The binder covers a loop-rich surface of a bacterial ASCH domain-containing protein, where basic side chains lie between a short helix and a patch of tyrosine and prolines.

Target sequence: MKAITIWQPWGSAIAIEAKGYETRGWATSYRGPIAIHAAKRPYMNIIKALPADTQRLLQQLLNYEGEALPTGAVICTAELVNVWHIVYNPGTDIDKAKHIPIGAESLSKDKHAPDFHDYIVPTAQEIALGDWTPGRYAWELKNIKLLPEPIPAKGQQGLWNWEPPEEVLA

The starting design is an 84-residue minibinder with three helices: QRPVTEEEYAALLAELNAEIARLQAKYGLRDPDDDGDGDDDGDDFHEYLRRERDPEVREAYRQFLREREEAMREFYRKLEEARQ

A model of the two together, with the target as the first chain:
Amino acid sequence: MKAITIWQPWGSAIAIEAKGYETRGWATSYRGPIAIHAAKRPYMNIIKALPADTQRLLQQLLNYEGEALPTGAVICTAELVNVWHIVYNPGTDIDKAKHIPIGAESLSKDKHAPDFHDYIVPTAQEIALGDWTPGRYAWELKNIKLLPEPIPAKGQQGLWNWEPPEEVLA
Amino acid sequence: QRPVTEEEYAALLAELNAEIARLQAKYGLRDPDDDGDGDDDGDDFHEYLRRERDPEVREAYRQFLREREEAMREFYRKLEEARQ
Repeated sequence: MKAITIWQPWGSAIAIEAKGYETRGWATSYRGPIAIHAAKRPYMNIIKALPADTQRLLQQLLNYEGEALPTGAVICTAELVNVWHIVYNPGTDIDKAKHIPIGAESLSKDKHAPDFHDYIVPTAQEIALGDWTPGRYAWELKNIKLLPEPIPAKGQQGLWNWEPPEEVLA
Repeated sequence: QRPVTEEEYAALLAELNAEIARLQAKYGLRDPDDDGDGDDDGDDFHEYLRRERDPEVREAYRQFLREREEAMREFYRKLEEARQ
């Protein structure tokens, strides 16, 4: 199974479905099952550097002050269903916008589909929980399956191969 | 308004990415979204923990986030100008 290593708190935000897009500086043609590996790296200083509203949101969602987030382990599986190229929203008058307009375009290019996509605008929550800088990519994750217990594993860079126990494959 | 060409967009995007890289160097920051090797168990890991607890490192990250947002606003402004 393919796996990706994600710093906390972002890995746990995915596991509870608060974050549906993982933002990266690189794209992939891979689609299918993907394991979400929470990095071993400590996360508290990451959280404490965020805006106060985001810290309150993460405490409400994750209770990270009451219970330590899992680290150095695979915490859930998902389905990588699409990868989006982060662009701007061209229909927005940026001088009048209250927020910076951010949008993404699908890398799926089935030009024969009558619903050939073109565009999403992330929610304020997705923007708070990721890096939506134009030129980056948003990896769309669906069908989250939280593991009964985190499975210890050493993280690797990029999209790596993880050998799950048999019950994860079922 | 006219469509921005692929060349015009690529040039503006390259400027934004160069500015983000400059800000990362200015504040001594790594890109936290792309570090897949966070399972470091050596002396560098303990030094990393010490730096993460330093209030000056935390403040530098807050400043980086603010200046990154300013860089993104400038990118959008230039992109809209290119369309006029």

Binder helices 1 and 3 meet the patch around target Y88 and P134, and an acidic binder loop forms salt bridges with target R136. Helix 2 and the start of helix 3 lie along the target from R41 to A49. Residues belong to the binder unless marked as the target's. All structures and binding effects here are computed, and none is measured.

Trial 1 combines F45Y and R58L, giving a large predicted gain. The ring at position 45 in helix 2 moves from target P42 to target K40. In helix 3, L58 gives up the arginine's hydrogen bond to target N45 and rests against target N45, K48 and A49. Leucine plausibly suits this helical surface because it offers nonpolar contact without placing a positive charge beside a lysine. Elsewhere, Y9 gains a hydrogen bond to the backbone of target Y88, while Y76 loses some contacts. Neither mutation can be credited alone, and both enter the working design.

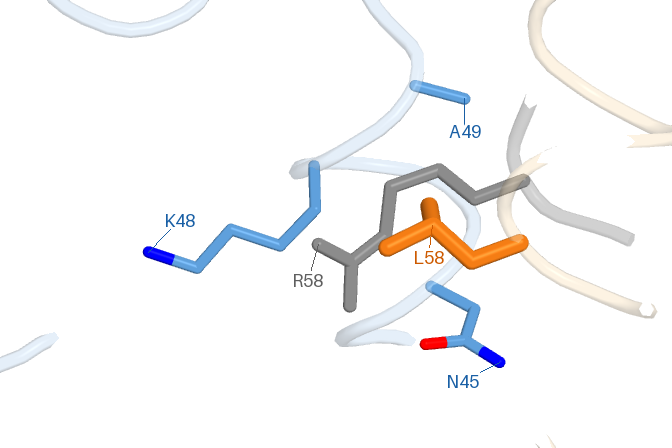
R58L beside target N45, K48 and A49, with the old side chain gray, the new one orange and target residues blue. In every panel, a dashed line is a polar contact in that particular model; the text follows the consensus of the predictions, so the two can differ.

Trial 2, Y9F with Y61F, is predicted to bind far worse. Both rings lose a hydroxyl. Y9 in helix 1 had bonded to the backbone of target Y88, and Y61 in helix 3 had touched target I46 and A49. The variant cannot be placed reliably, so the missing Y9 bond is only a possible cause. Both tyrosines stay.

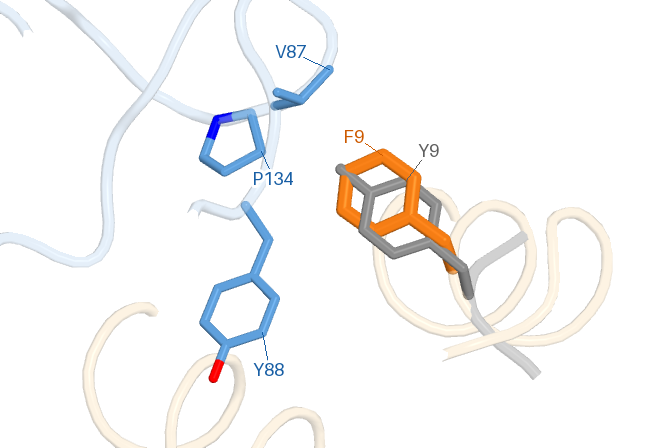
Y9F laid onto the earlier design's pose, near target V87, Y88 and P134.

Trial 3 makes R68H, and predicted affinity decreases sharply. R68 in helix 3 forms a salt bridge with target D131. In a different pose, histidine instead contacts target H85 and hydrogen-bonds to target Y137 and the backbone of target G135. The shorter, mostly neutral side chain probably cannot replace the charge pair, and R68 is retained.

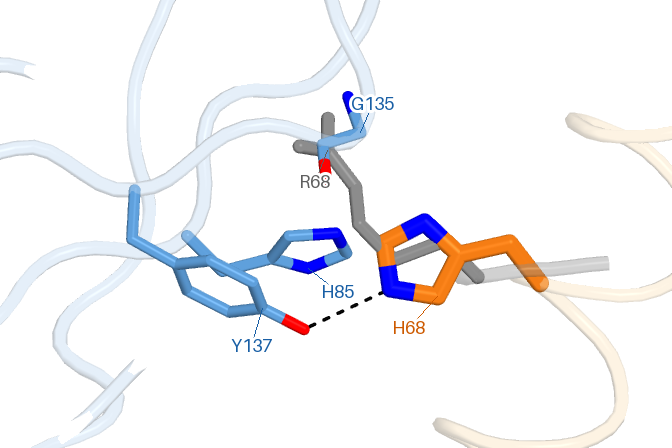
R68H near target H85, G135 and Y137, with the old binder laid onto the new pose.

Trial 4, D33E, leaves predicted binding about the same. This loop position keeps its salt bridge with target R136 and its backbone hydrogen bond to target R24. The longer glutamate adds a hydrogen bond to target T23 but approaches the negative charge of target E22, effects that may cancel. D33 stays.

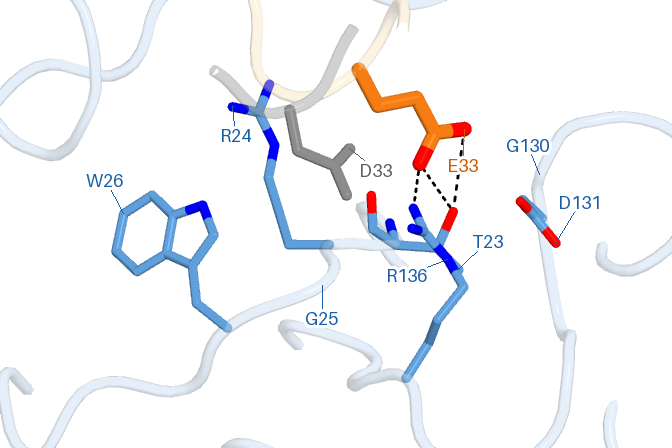
D33E among target T23, R24, D131 and R136.

Trial 5 pairs Y9I with L79I, and the variant is far less likely to bind, by the model. Both original residues meet target Y88, Y9 through a hydrogen bond and L79 through packing from helix 3. Isoleucine cannot supply that bond, but no dependable pose emerges to show the new contacts. Neither mutation is kept.

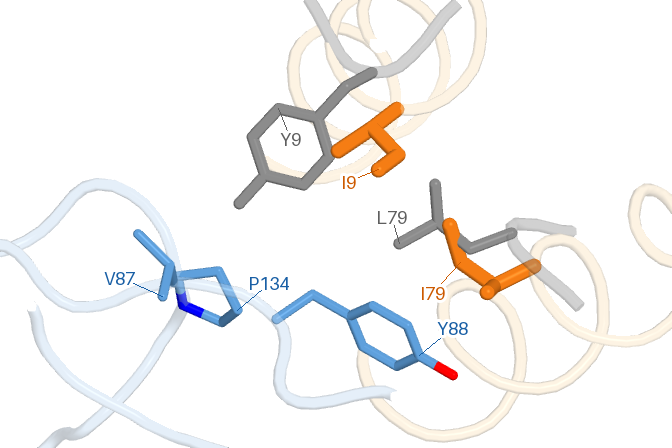
Y9I and L79I near target V87, Y88 and P134.

Trial 6, E52F, brings a large predicted loss. E52 in helix 2 lies against target P42 and N45, with its backbone bonded to the latter. A bulky ring may fit poorly at this partly polar site, though the variant's placement is too uncertain to tell. The working design is unchanged.

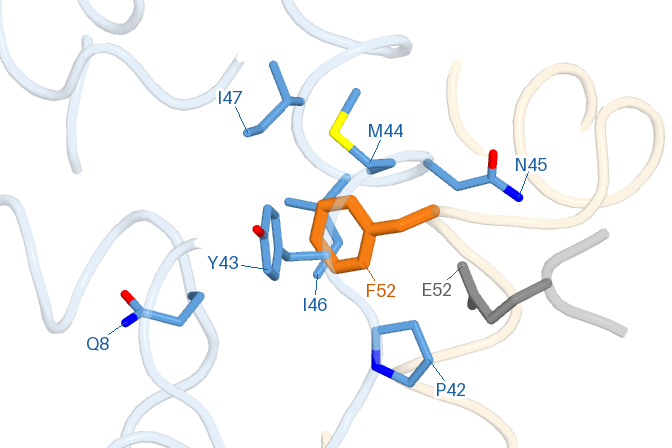
E52F laid onto the earlier design's pose, near target P42, M44 and N45.

Trial 7 makes Y48A, and predicted affinity increases. The helix 2 tyrosine had hydrogen-bonded to target R41 and touched target R41 and P42, whereas alanine keeps only the proline contact. The ring is evidently dispensable in this setting, but the contacts do not explain the gain. A48 joins the working design.

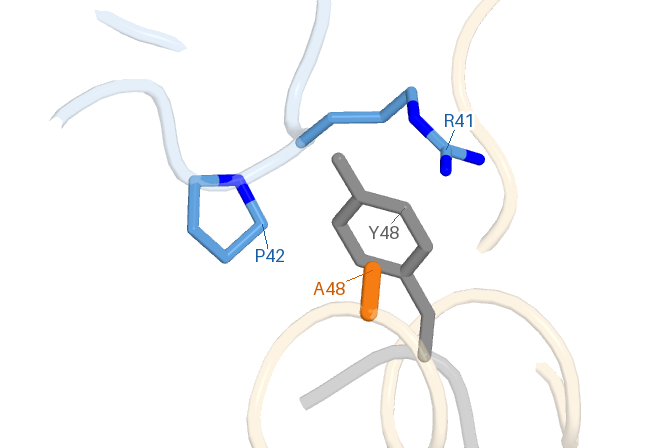
Y48A beside target R41 and P42.

Trial 8 combines N17K, Y76R and L79Y and is predicted to bind better. In helix 1, N17 had grazed target P134, and lysine finds no lasting partner. In helix 3, position 76 lets go of target P101 and P134 but stays on target Y88, while Y79 spans target Y88 and P90. F75 also gains contact with target Y88 as E80 loses it, and M72 reaches target P134. Added packing between rings may account for the gain, although no mutation is isolated. All three are carried forward.

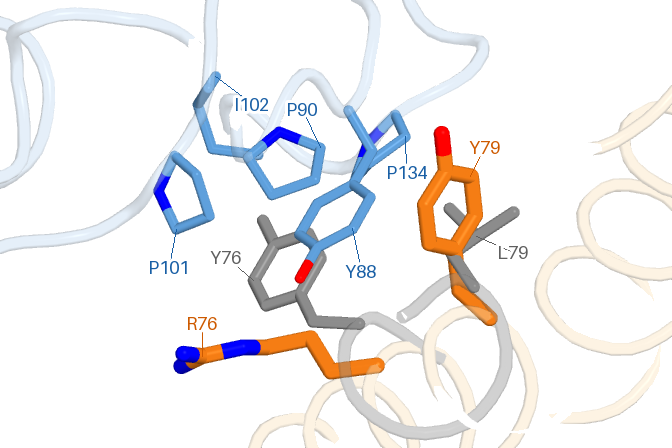
Y76R and L79Y with target Y88, P90, P101 and P134.

Trial 9 introduces Y9F, V57R and F75L, for a large predicted loss. F9 still touches target Y88 but cannot hydrogen-bond to its backbone. In helix 3, L75 loses the phenylalanine's contact with target Y88 and only brushes target P134, while R57 loses the valine's faint contact with target N45. L65 also leaves target L50. A looser hold around target Y88 is a reasonable explanation, and the set is dropped.

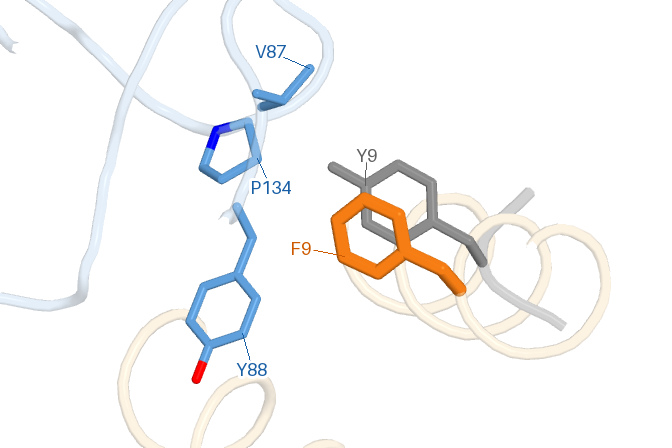
Y9F beside target V87, Y88 and P134.

Trial 10, A48I, makes little difference to predicted affinity. Isoleucine sits on target P42 just as alanine does, so its extra bulk finds no new partner. Elsewhere, M72 gains target Y88, E52 stops packing against target N45, and R30 nears the like charge of target R41. The working design keeps A48.

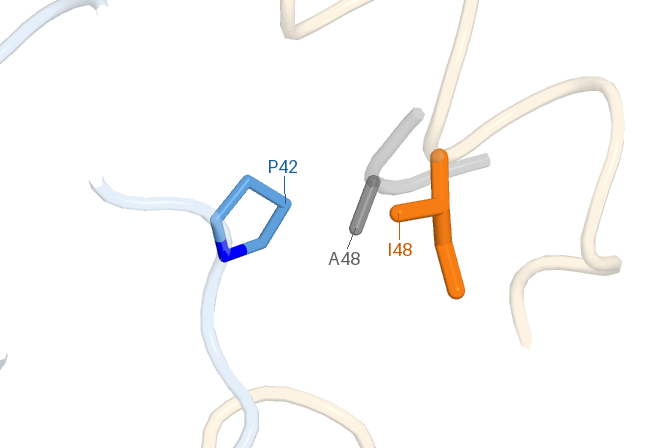
A48I against target P42.

Trial 11, R30Q, is predicted to bind about as well as the working design. Either side chain lies against target W7, suggesting that this loop contact needs no positive charge. D37 gains contacts with target A39 and K40 without evident benefit. R30 stays.

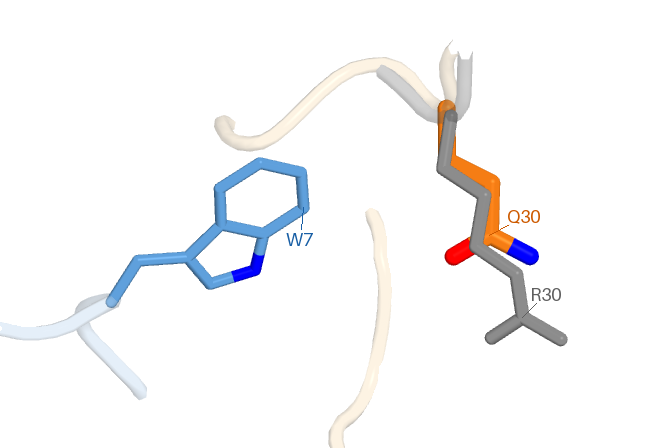
R30Q against target W7.

Trial 12 pairs G36A with L49I, and predicted binding is essentially unchanged. The loop glycine skims target G155, Q156 and Q157, and alanine settles against the last of these. Position 49 in helix 2 only grazes target P42 with either side chain, while M72 gains target Y88. These small adjustments are not carried forward.

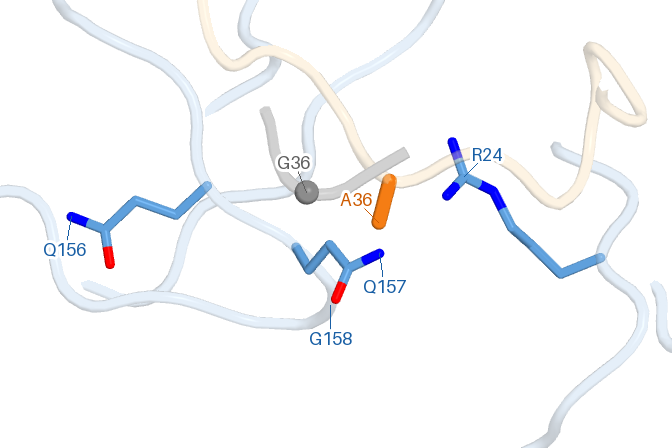
G36A near target Q156, Q157 and G158, with the old binder laid onto the new pose.

Trial 13, L16I with A48Y, is more likely to bind, by the model. I16 in helix 1 keeps the leucine's contact with target T133. The restored Y48 lies against target R41, whereas alanine touched target P42. In the loop, D34 reaches target Q157, and D37 touches target A39 and bonds to the backbone of target K40. E52 loses hydrogen bonds to the backbone of target M44 and N45. Since removing Y48 helped earlier, its value may depend on its surroundings, or L16I may supply the gain. Both enter the working design.

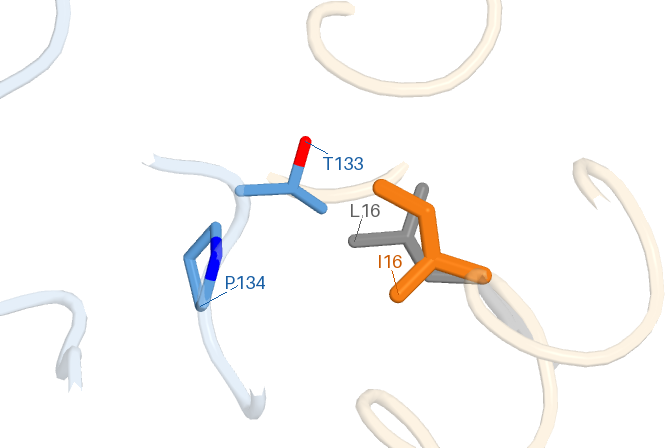
L16I beside target T133 and P134.

Trial 14 combines R30Q, G38S and D54I, and predicted affinity decreases greatly. All three sit in loops. Q30 only brushes target W7, and the backbone hydrogen bonds from G38 to target K154 and from D54 to target N45 disappear. The pose shifts, and D33 loses its bonds to target G25, W26 and R136, although K17 and E52 gain hydrogen bonds. R30Q alone was neutral, so suspicion falls on the other two, which may alter the shapes their loops can adopt. None is kept.

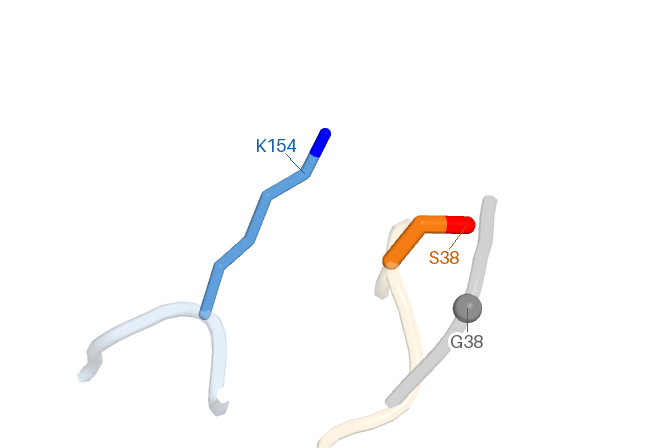
G38S beside target K154.

Trial 15, with G36L, L58P and E80Y, is predicted to bind much worse. L36 leaves the glycine's site near target Q157 and grazes target W7. P58 keeps target N45 but loses target K48 and A49, while Y80 rests on target P90, which glutamate hardly reached. E52 gains contact with target N45, but R30 loses target W7 and D33 loses its bonds to target G25 and W26. Proline may disturb helix 3 and leucine may crowd the loop, but their effects cannot be separated. The set is discarded.

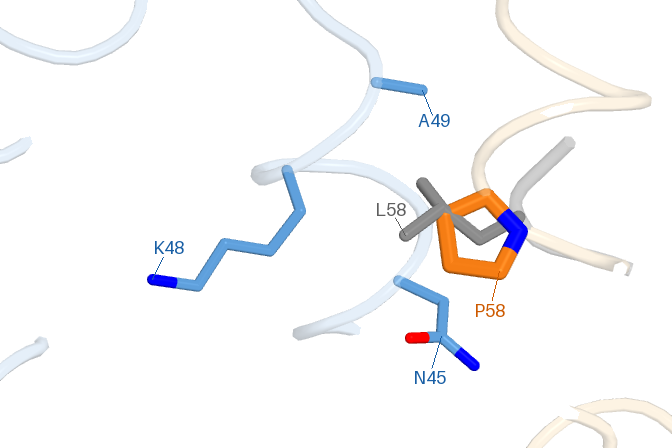
L58P beside target N45, K48 and A49.

The best design is that of trial 13, which is predicted to bind far better than the start. It carries L16I, N17K, F45Y, R58L, Y76R and L79Y.

Final sequence: QRPVTEEEYAALLAEIKAEIARLQAKYGLRDPDDDGDGDDDGDDYHEYLRRERDPEVLEAYRQFLREREEAMREFRRKYEEARQ

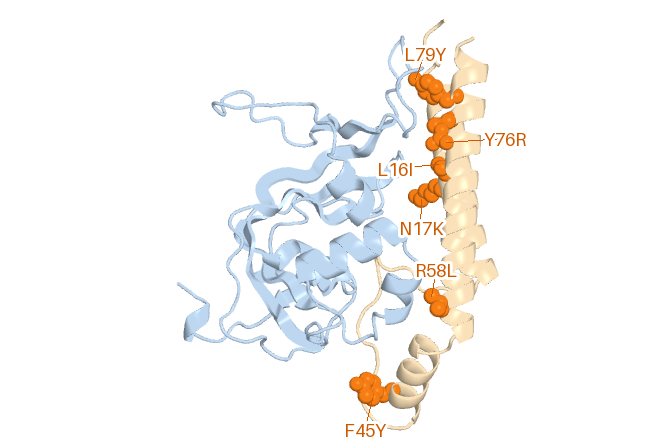
The final complex, with the target pale blue, the binder pale orange and side chains that differ from the start as orange spheres.

The predictions favor a binder that holds three parts of this surface. Around target Y88, P90 and P134, they favor a hydrogen-bonding tyrosine at position 9 and aromatic rings at 75 and 79, supported by nonpolar side chains at 13, 16 and 72. Along the target from K40 to A49, they favor tyrosine at 45, glutamate at 52 and leucine at 58, while position 48 accepts small or large residues. The charged sites are best matched by arginine at 68 for target D131 and either acidic residue at 33 for target R136.

Histidine at 68 and phenylalanine at 52 are the clearest choices to avoid, since each alone gives a large predicted loss. On the weaker evidence of combined mutations, the predictions also favor keeping the Y9 hydroxyl and loop residues G38 and D54, and avoiding proline at 58 or a bulky side chain at 36.